The target is the sulfurtransferase TusA from Aureimonas.

Target sequence: MADHVEREDRDDRDAATAARLELRGLKCPLPALRTARALREAADESVIEVLADDPLSPLDIAHLCRTEGHALLAQEDAPGGGWRFLIRRGAGRA

Starting minibinder sequence: SQYLDYVLAFKELLRNNPHLRGRLSDLAREAEEAYRRFRRGEISEEELRRRFEEVRREFARRMQ

Backbone model:
Amino acid sequence: MADHVEREDRDDRDAATAARLELRGLKCPLPALRTARALREAADESVIEVLADDPLSPLDIAHLCRTEGHALLAQEDAPGGGWRFLIRRGAGRA
Amino acid sequence: SQYLDYVLAFKELLRNNPHLRGRLSDLAREAEEAYRRFRRGEISEEELRRRFEEVRREFARRMQ
Repeated sequence: MADHVEREDRDDRDAATAARLELRGLKCPLPALRTARALREAADESVIEVLADDPLSPLDIAHLCRTEGHALLAQEDAPGGGWRFLIRRGAGRA
Repeated sequence: SQYLDYVLAFKELLRNNPHLRGRLSDLAREAEEAYRRFRRGEISEEELRRRFEEVRREFARRMQ
């Protein structure tokens, strides 16, 4: 699918992964806003990966996913700090 | 509503991260109580927003 975000050569090989966003170092509200934009531009049912270390990111991303109808598939500690979020874009949502 | 979604997201975060409950459960309860008072007409939407911002600020402080 045509997405505006970078695609990288990853050996984790999720063919549905639309984007990988490196957002560590950004503070509220930027990680959530950048994630929301990427999800709106991603194909339905595609998956994006987000790296963020702002202390509010776990709450802000959980809230974003509920508000806009996306699935938070995983939240894991990231090497070097922060978290890795794996999010599936909701299908047919406004 | 976005307010209910916020309260539910916070509760889900703690359900999925049990190790955070001792640190954050009082904040989640505070947000839920503010929402309930708003729904009962006891506080305005502006006051609810202010309380949510206070909860967010404290969340950030504890997560640093």

Every structure and every effect on binding described here is a computational prediction, and none has been measured.

## Round 1: R37A

Arg37, in helix 2 of the binder, has no lasting contact with TusA. R37A is predicted to weaken binding greatly relative to the starting design, which remains the reference, the best design so far and the basis for the next round. The model cannot place the variant on the target with confidence, and the contacts do not explain why.

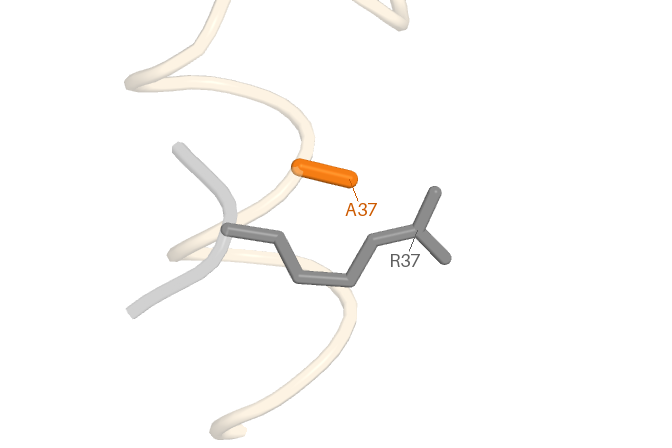
R37A, with no target residue near enough to draw; close-ups show the old side chain in gray, the new one in orange and target residues in blue. In every panel, a dashed line is a polar contact in that particular model; the text follows the consensus of the predictions, so the two can differ.

## Round 2: A60V+Q64R

At the binder's C-terminal end, A60V+Q64R changes Ala60 of helix 3, which lies against target Leu56, and Gln64, which rests on target Pro55. The pair is expected to reduce affinity sharply and is dropped. No reliable binding geometry emerges. The branched valine may crowd Leu56, or the charged arginine may suit the nonpolar proline ring poorly, but the two effects cannot be separated.

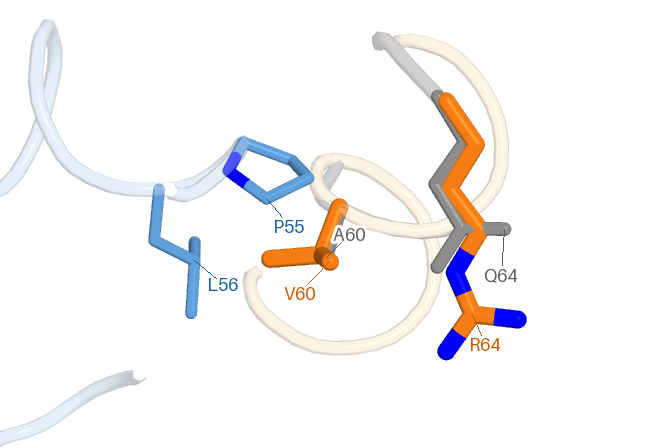
A60V+Q64R overlaid on the reference pose, beside target Pro55 and Leu56.

## Round 3: R56F+F59W

R56F+F59W alters helix 3, where binder Arg56 leans on target Leu56 and forms a salt bridge with target Asp60, and binder Phe59 contacts target Leu56 and Leu59. By the model, the variant is far less likely to bind, so the reference stands. Its placement is uncertain. Phenylalanine could cover a leucine but cannot pair with a carboxylate, and tryptophan may be too broad for the space that Phe59 fills. Either could account for the loss.

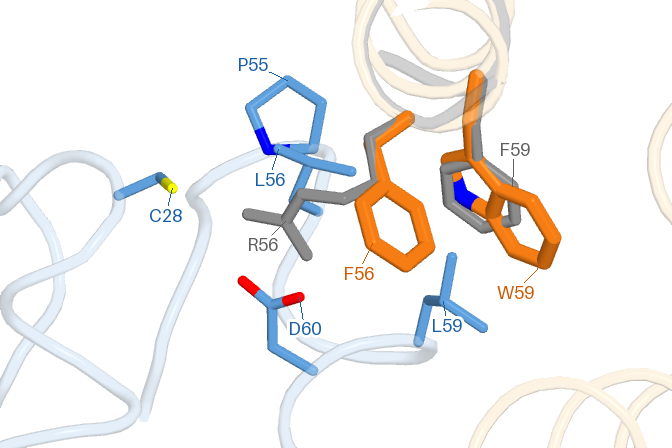
R56F+F59W on the reference pose, with target Cys28, Pro55, Leu56, Leu59 and Asp60.

## Round 4: D5Y+L8H

Asp5 and Leu8, on the binder's helix 1, both touch target Arg66. With D5Y+L8H the design is predicted to bind much worse, and neither substitution is kept. The new contacts cannot be assigned. Removing a negative charge beside the arginine may be costly, as may exchanging leucine for a polar ring along its side chain.

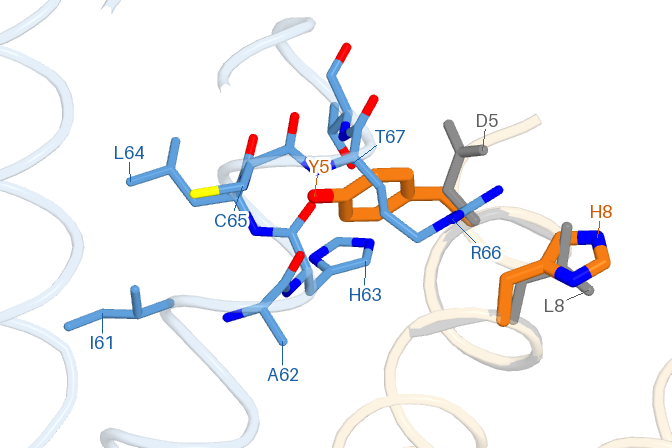
D5Y+L8H on the reference pose, with the target segment from Ile61 to Thr67, including Arg66.

## Round 5: N17H+F59W

N17H+F59W changes Asn17, a binder loop residue that only grazes target Gln75, along with Phe59, which sits against target Leu56 and Leu59. Affinity is expected to be greatly reduced, and the pair is discarded. The model finds no dependable arrangement of the two chains. Both variants containing Trp59 fare badly, which casts suspicion on the larger ring, although neither tests it alone.

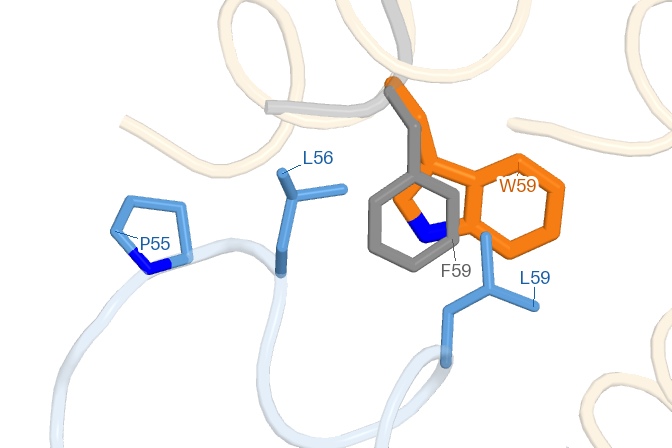
F59W overlaid on the reference pose, near target Pro55, Leu56 and Leu59.

## Round 6: Y6R

Y6R replaces binder Tyr6, which lies against Leu59 and His63 on a target helix. This single substitution is predicted to weaken binding severely and is not retained. The bound position becomes uncertain. A flat aromatic ring probably suits the surface formed by a leucine and a histidine, whereas arginine is flexible and carries a charge that is costly to withdraw from water.

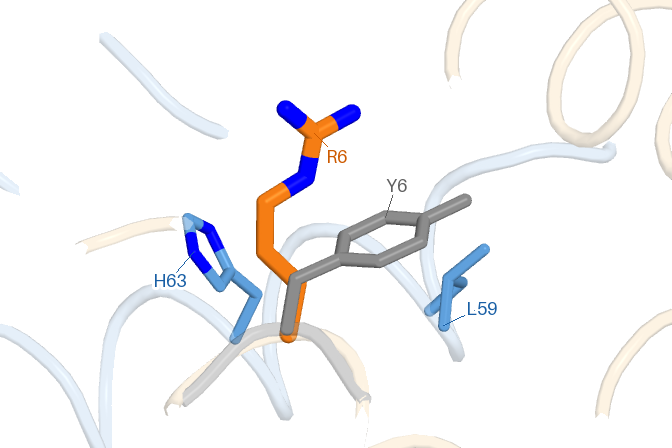
Y6R on the reference pose, facing target Leu59 and His63.

## Round 7: L8V+R56D

L8V+R56D involves binder Leu8, next to target Arg66, and binder Arg56, which touches target Leu56 and pairs with target Asp60. The model rates this variant much less likely to bind, leaving the reference unchanged. No trustworthy contacts can be read from it. Aspartate would turn a salt bridge into a meeting of like charges, a plausible cause, but the shorter valine, which is less suited to helices than leucine, may also contribute.

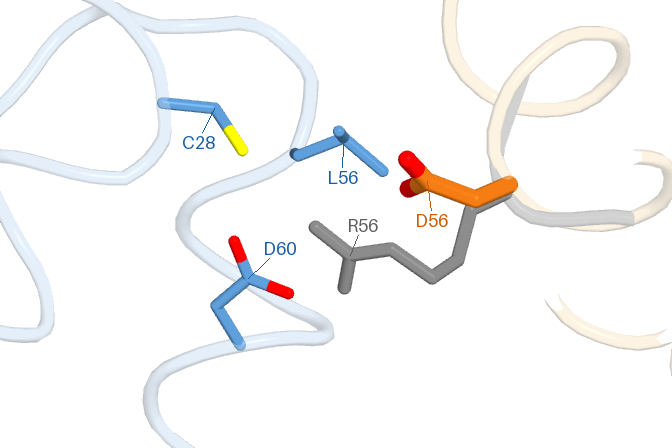
R56D on the reference pose, with target Cys28, Leu56 and Asp60.

## Round 8: A9L

Binder Ala9 sits against target Ala62 and His63, and A9L enlarges it while keeping it nonpolar. The variant is predicted to bind far worse and is set aside. It has no well-defined position on TusA. The two helices probably approach so closely here that a methyl group fits but a leucine pushes them apart.

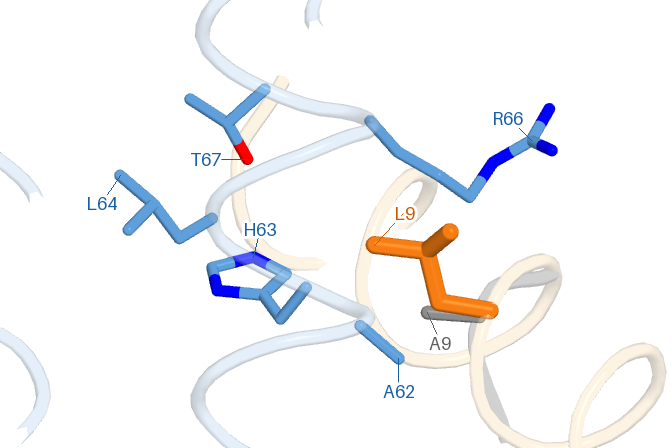
A9L on the reference pose, among target Ala62, His63, Leu64, Arg66 and Thr67.

## Round 9: A9Q

A9Q puts a flexible, polar side chain at the same binder position, opposite target Ala62 and His63. It too is expected to reduce affinity greatly, so Ala9 stays. Again the complex is poorly defined. Because leucine and glutamine differ in polarity yet fare alike, size is the likeliest constraint.

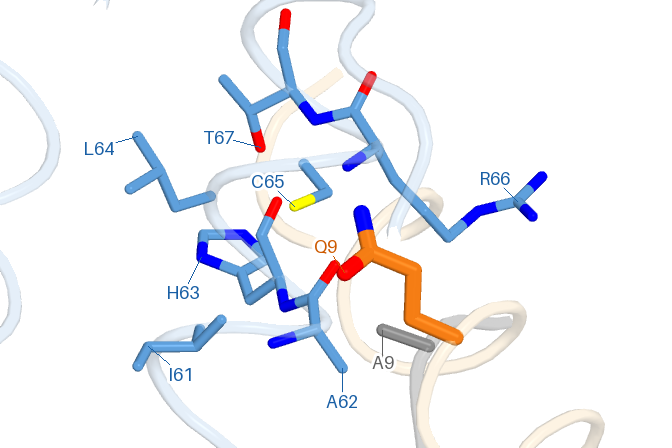
A9Q on the reference pose, alongside target residues Ile61 to Thr67.

## Round 10: Q2M+H19Q

Q2M+H19Q changes binder Gln2, which makes a backbone hydrogen bond with target His63, and binder His19, a helix 2 residue with no persistent target contact. The pair is predicted to strengthen binding, and the variant becomes the reference.

Met2 keeps the hydrogen bond, as is reasonable for a bond made through the backbone, and Gln19 gains no steady partner on TusA. The contacts therefore do not explain the gain. Methionine might favor the first turn of helix 1, but neither substitution can be credited individually.

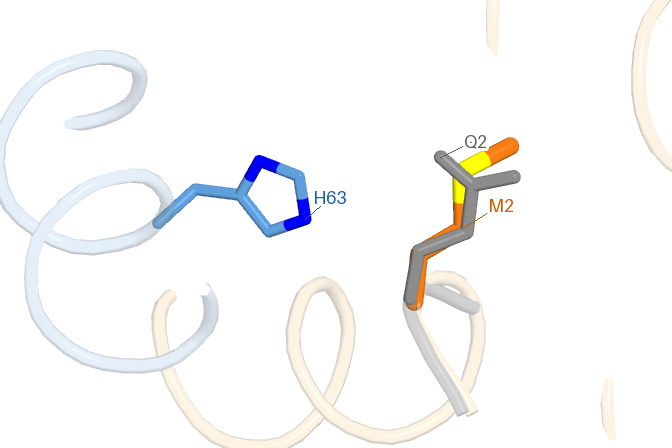
Q2M beside target His63.

## Round 11: F10V

Binder Phe10 meets target Leu59, and F10V shortens it to a small branched side chain. Compared with the new reference, the variant is far less likely to bind, by the model, and is dropped. Its docking is unresolved. Nonpolar character alone seems insufficient: valine probably cannot reach across to the leucine as the ring does, and its branching near the backbone is unfavorable in a helix.

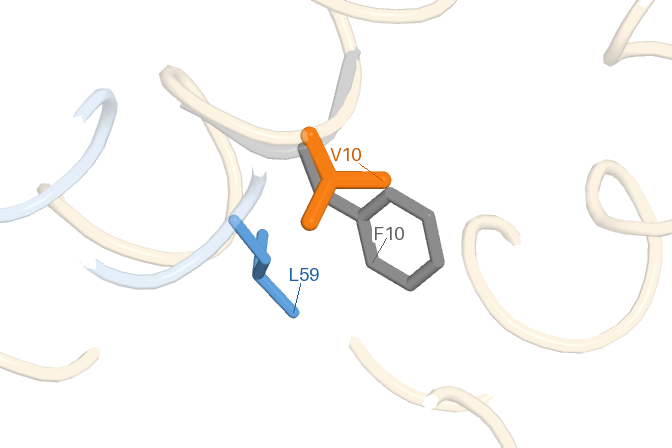
F10V overlaid on the reference pose, opposite target Leu59.

## Round 12: E53M

E53M removes a negative charge from the binder's helix 3 at Glu53, which has no stable contact with TusA. The substitution is expected to enhance affinity and joins Q2M+H19Q in the reference. Met53 makes no stable contact either, so any benefit appears indirect. One possibility is that removing a carboxylate a turn away from binder Arg56 leaves that arginine freer to pair with target Asp60.

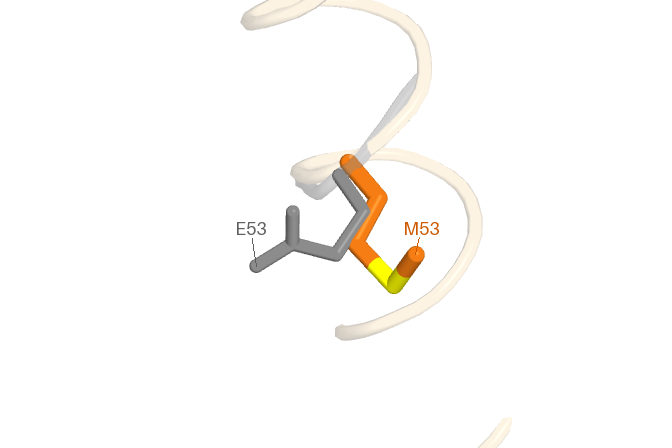
E53M, with no target residue close enough to be shown.

## Round 13: L13R

Leu13 of the binder's helix 1 rests against target Pro58 and Leu59 in the reference. L13R is predicted to weaken binding by a wide margin and is not adopted. The model settles on no convincing complex. These two target side chains offer hydrocarbon surface and nothing to balance a charge, which probably makes arginine a poor partner.

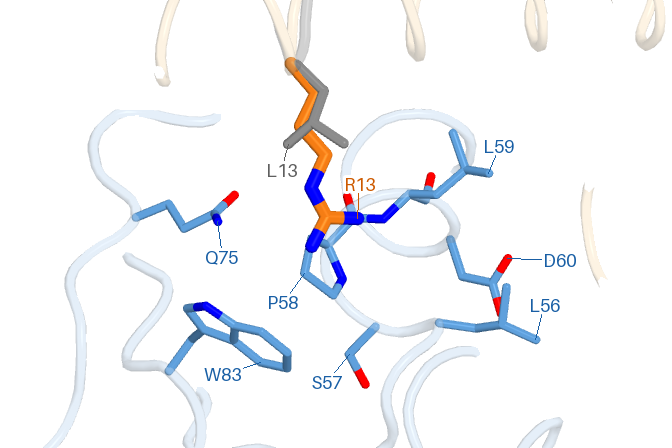
L13R on the reference pose, with target residues Leu56 to Asp60, Gln75 and Trp83.

## Round 14: F10Y+L13Q

F10Y+L13Q adds polar groups at binder Phe10, which touches target Leu59, and binder Leu13, which touches target Pro58 and Leu59. The resulting design is predicted to bind much worse, and the reference holds. Where the new side chains would lie is unclear. A hydroxyl or an amide buried on this nonpolar patch would probably give up hydrogen bonds to water without replacing them, though the share of each is unknown.

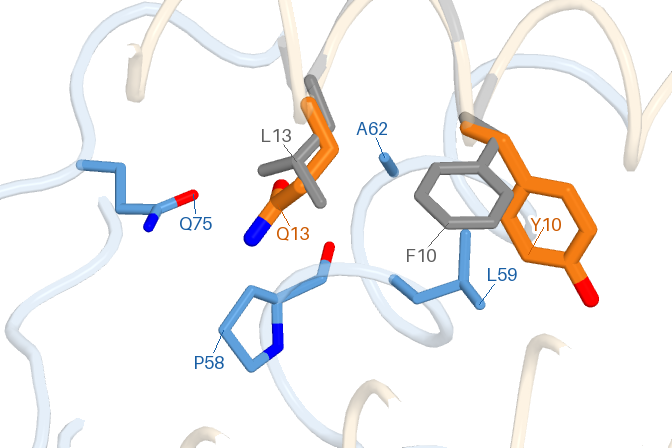
F10Y+L13Q on the reference pose, near target Pro58, Leu59, Ala62 and Gln75.

## Round 15: R37A+E45R

R37A+E45R alters two binder residues without steady target contacts, Arg37 in helix 2 and Glu45 in helix 3. By the model, the variant is more likely to bind, and both substitutions pass into the reference.

Neither Ala37 nor Arg45 engages TusA consistently, so the interface offers no explanation. R37A alone is strongly unfavorable in round 1, but here it has E45R as a partner and three other substitutions already in place. Arg45 may compensate for the lost positive charge, or the earlier changes may make the binder more tolerant. The comparison shows that a substitution's predicted effect need not carry over to another sequence context.

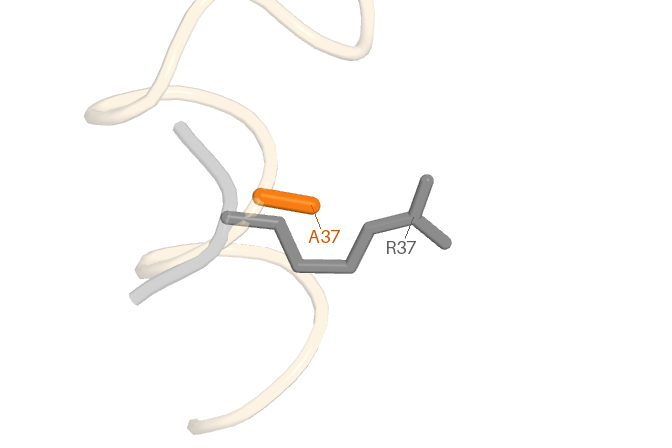
R37A, with no target residue within drawing distance.

## Round 16: R56P+F59N

R56P+F59N replaces binder Arg56, the partner of target Leu56 and Asp60, and binder Phe59, which covers target Leu56 and Leu59. A large reduction in affinity is expected, and the pair is rejected. The variant cannot be positioned reliably. Proline removes the salt bridge and may kink helix 3, while asparagine is small and polar where the target presents leucines. Any of these could matter.

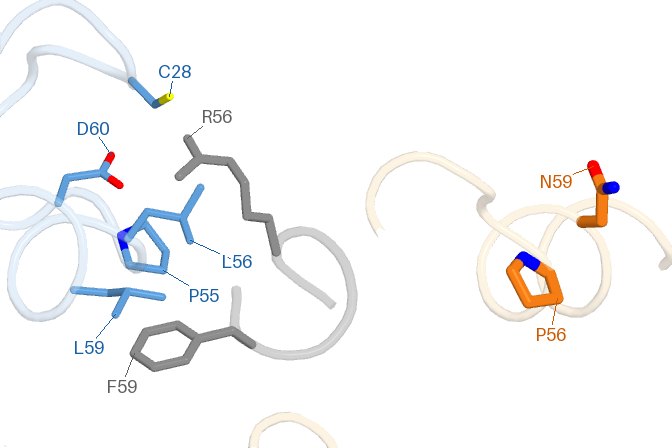
R56P+F59N on the reference pose, with target Cys28, Pro55, Leu56, Leu59 and Asp60.

## Round 17: L8P+L13V

L8P+L13V exchanges two binder leucines, Leu8 beside target Arg66 and Leu13 beside target Pro58 and Leu59. Together the substitutions are predicted to weaken binding greatly, and both leucines stay. The modelled contacts are too uncertain to interpret. Proline lacks the amide hydrogen needed within a helix and may distort helix 1, so this round cannot show whether the shorter valine would be tolerated alone.

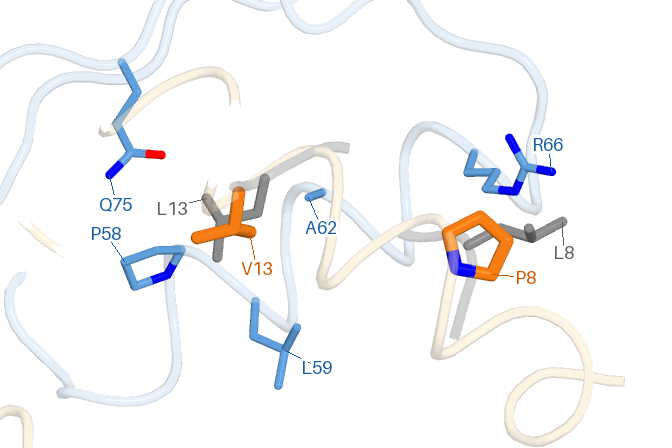
L8P+L13V with target Pro58, Leu59, Ala62, Arg66 and Gln75.

## Round 18: N17H+A60I

Binder Asn17 brushes target Gln75, and binder Ala60 abuts target Leu56. With N17H+A60I, the model finds the design much less likely to bind, and the reference is kept. No secure binding mode appears. As in round 2, a branched replacement for Ala60 may crowd the target leucine. However, His17 also occurs in the unfavorable variant of round 5, so the cause remains open.

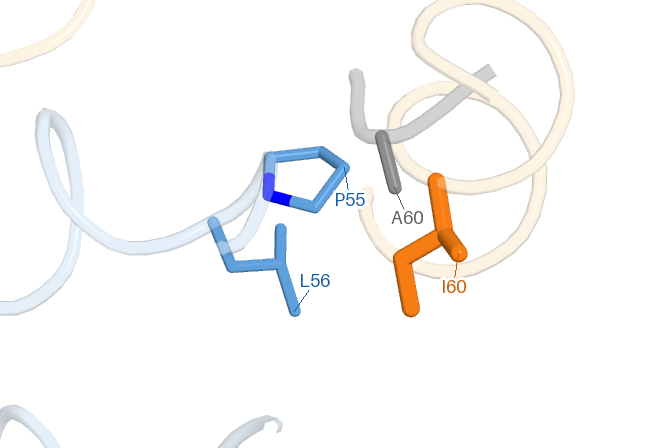
A60I next to target Pro55 and Leu56.

## Round 19: L13K

L13K puts lysine where binder Leu13 contacts target Pro58 and Leu59. The variant is predicted to bind far worse and is not carried forward. Its orientation on TusA is undetermined. As with arginine, the hydrocarbon stem of a charged side chain seems a poor replacement for leucine on this nonpolar surface.

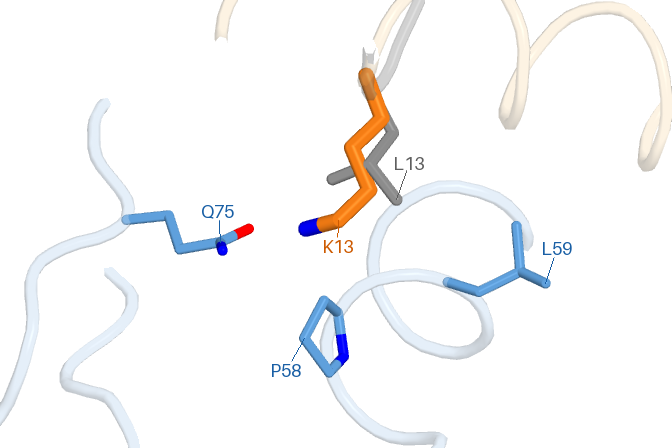
L13K on the reference pose, near target Pro58, Leu59 and Gln75.

## The resulting design

The best design is the reference from round 15, which carries Q2M+H19Q+R37A+E45R+E53M. It is predicted to bind far better than the starting design, and its interface is modelled with confidence.

Final sequence: SMYLDYVLAFKELLRNNPQLRGRLSDLAREAEEAYRAFRRGEISREELRRRFMEVRREFARRMQ

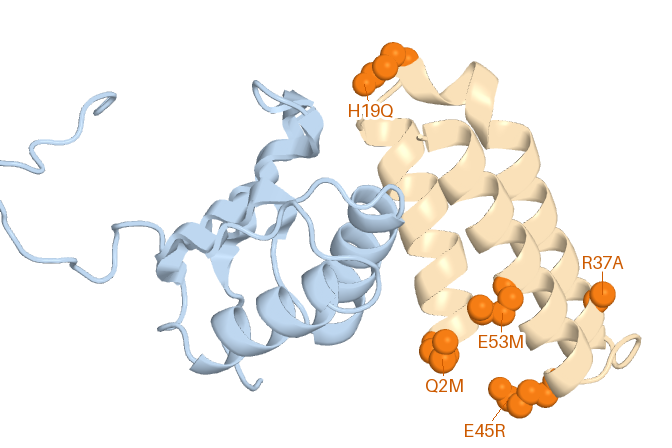
The whole final complex, with TusA in pale blue, the binder in pale orange and the side chains that differ from the start as orange spheres.

## What TusA asks of a binder

The predictions favor a binder whose helices 1 and 3 cover the nonpolar patch formed by target Pro55, Leu56, Pro58 and Leu59. The clearest evidence comes from single substitutions in helix 1. They favor aromatic rings at binder positions 6 and 10, against target Leu59, with Tyr6 also meeting target His63. They also favor a small alanine at position 9, against target Ala62 and His63, and leucine over a positively charged residue at position 13.

In the binder's helix 3, Phe59 and the small Ala60 lie against target Leu56, and Met63 contacts target Pro55 and Trp83. Salt bridges flank the patch, joining binder Arg56 to target Asp60 and binder Glu12 to target Arg66, which binder Asp5 and Leu8 also touch. These preferences are less certain, since Glu12 and Met63 are never varied and the others change only in pairs.

The predictions disfavor bulk at binder position 9, a short side chain at 10 and positive charge at 6 or 13. More tentatively, they disfavor prolines in the contacting helices, loss of Arg56 and larger residues at binder positions 59 and 60. The predicted gains all come from the rim of the interface or beyond it, so the favored approach is to preserve the central contacts and vary the surrounding positions, judging each substitution in the sequence that will carry it.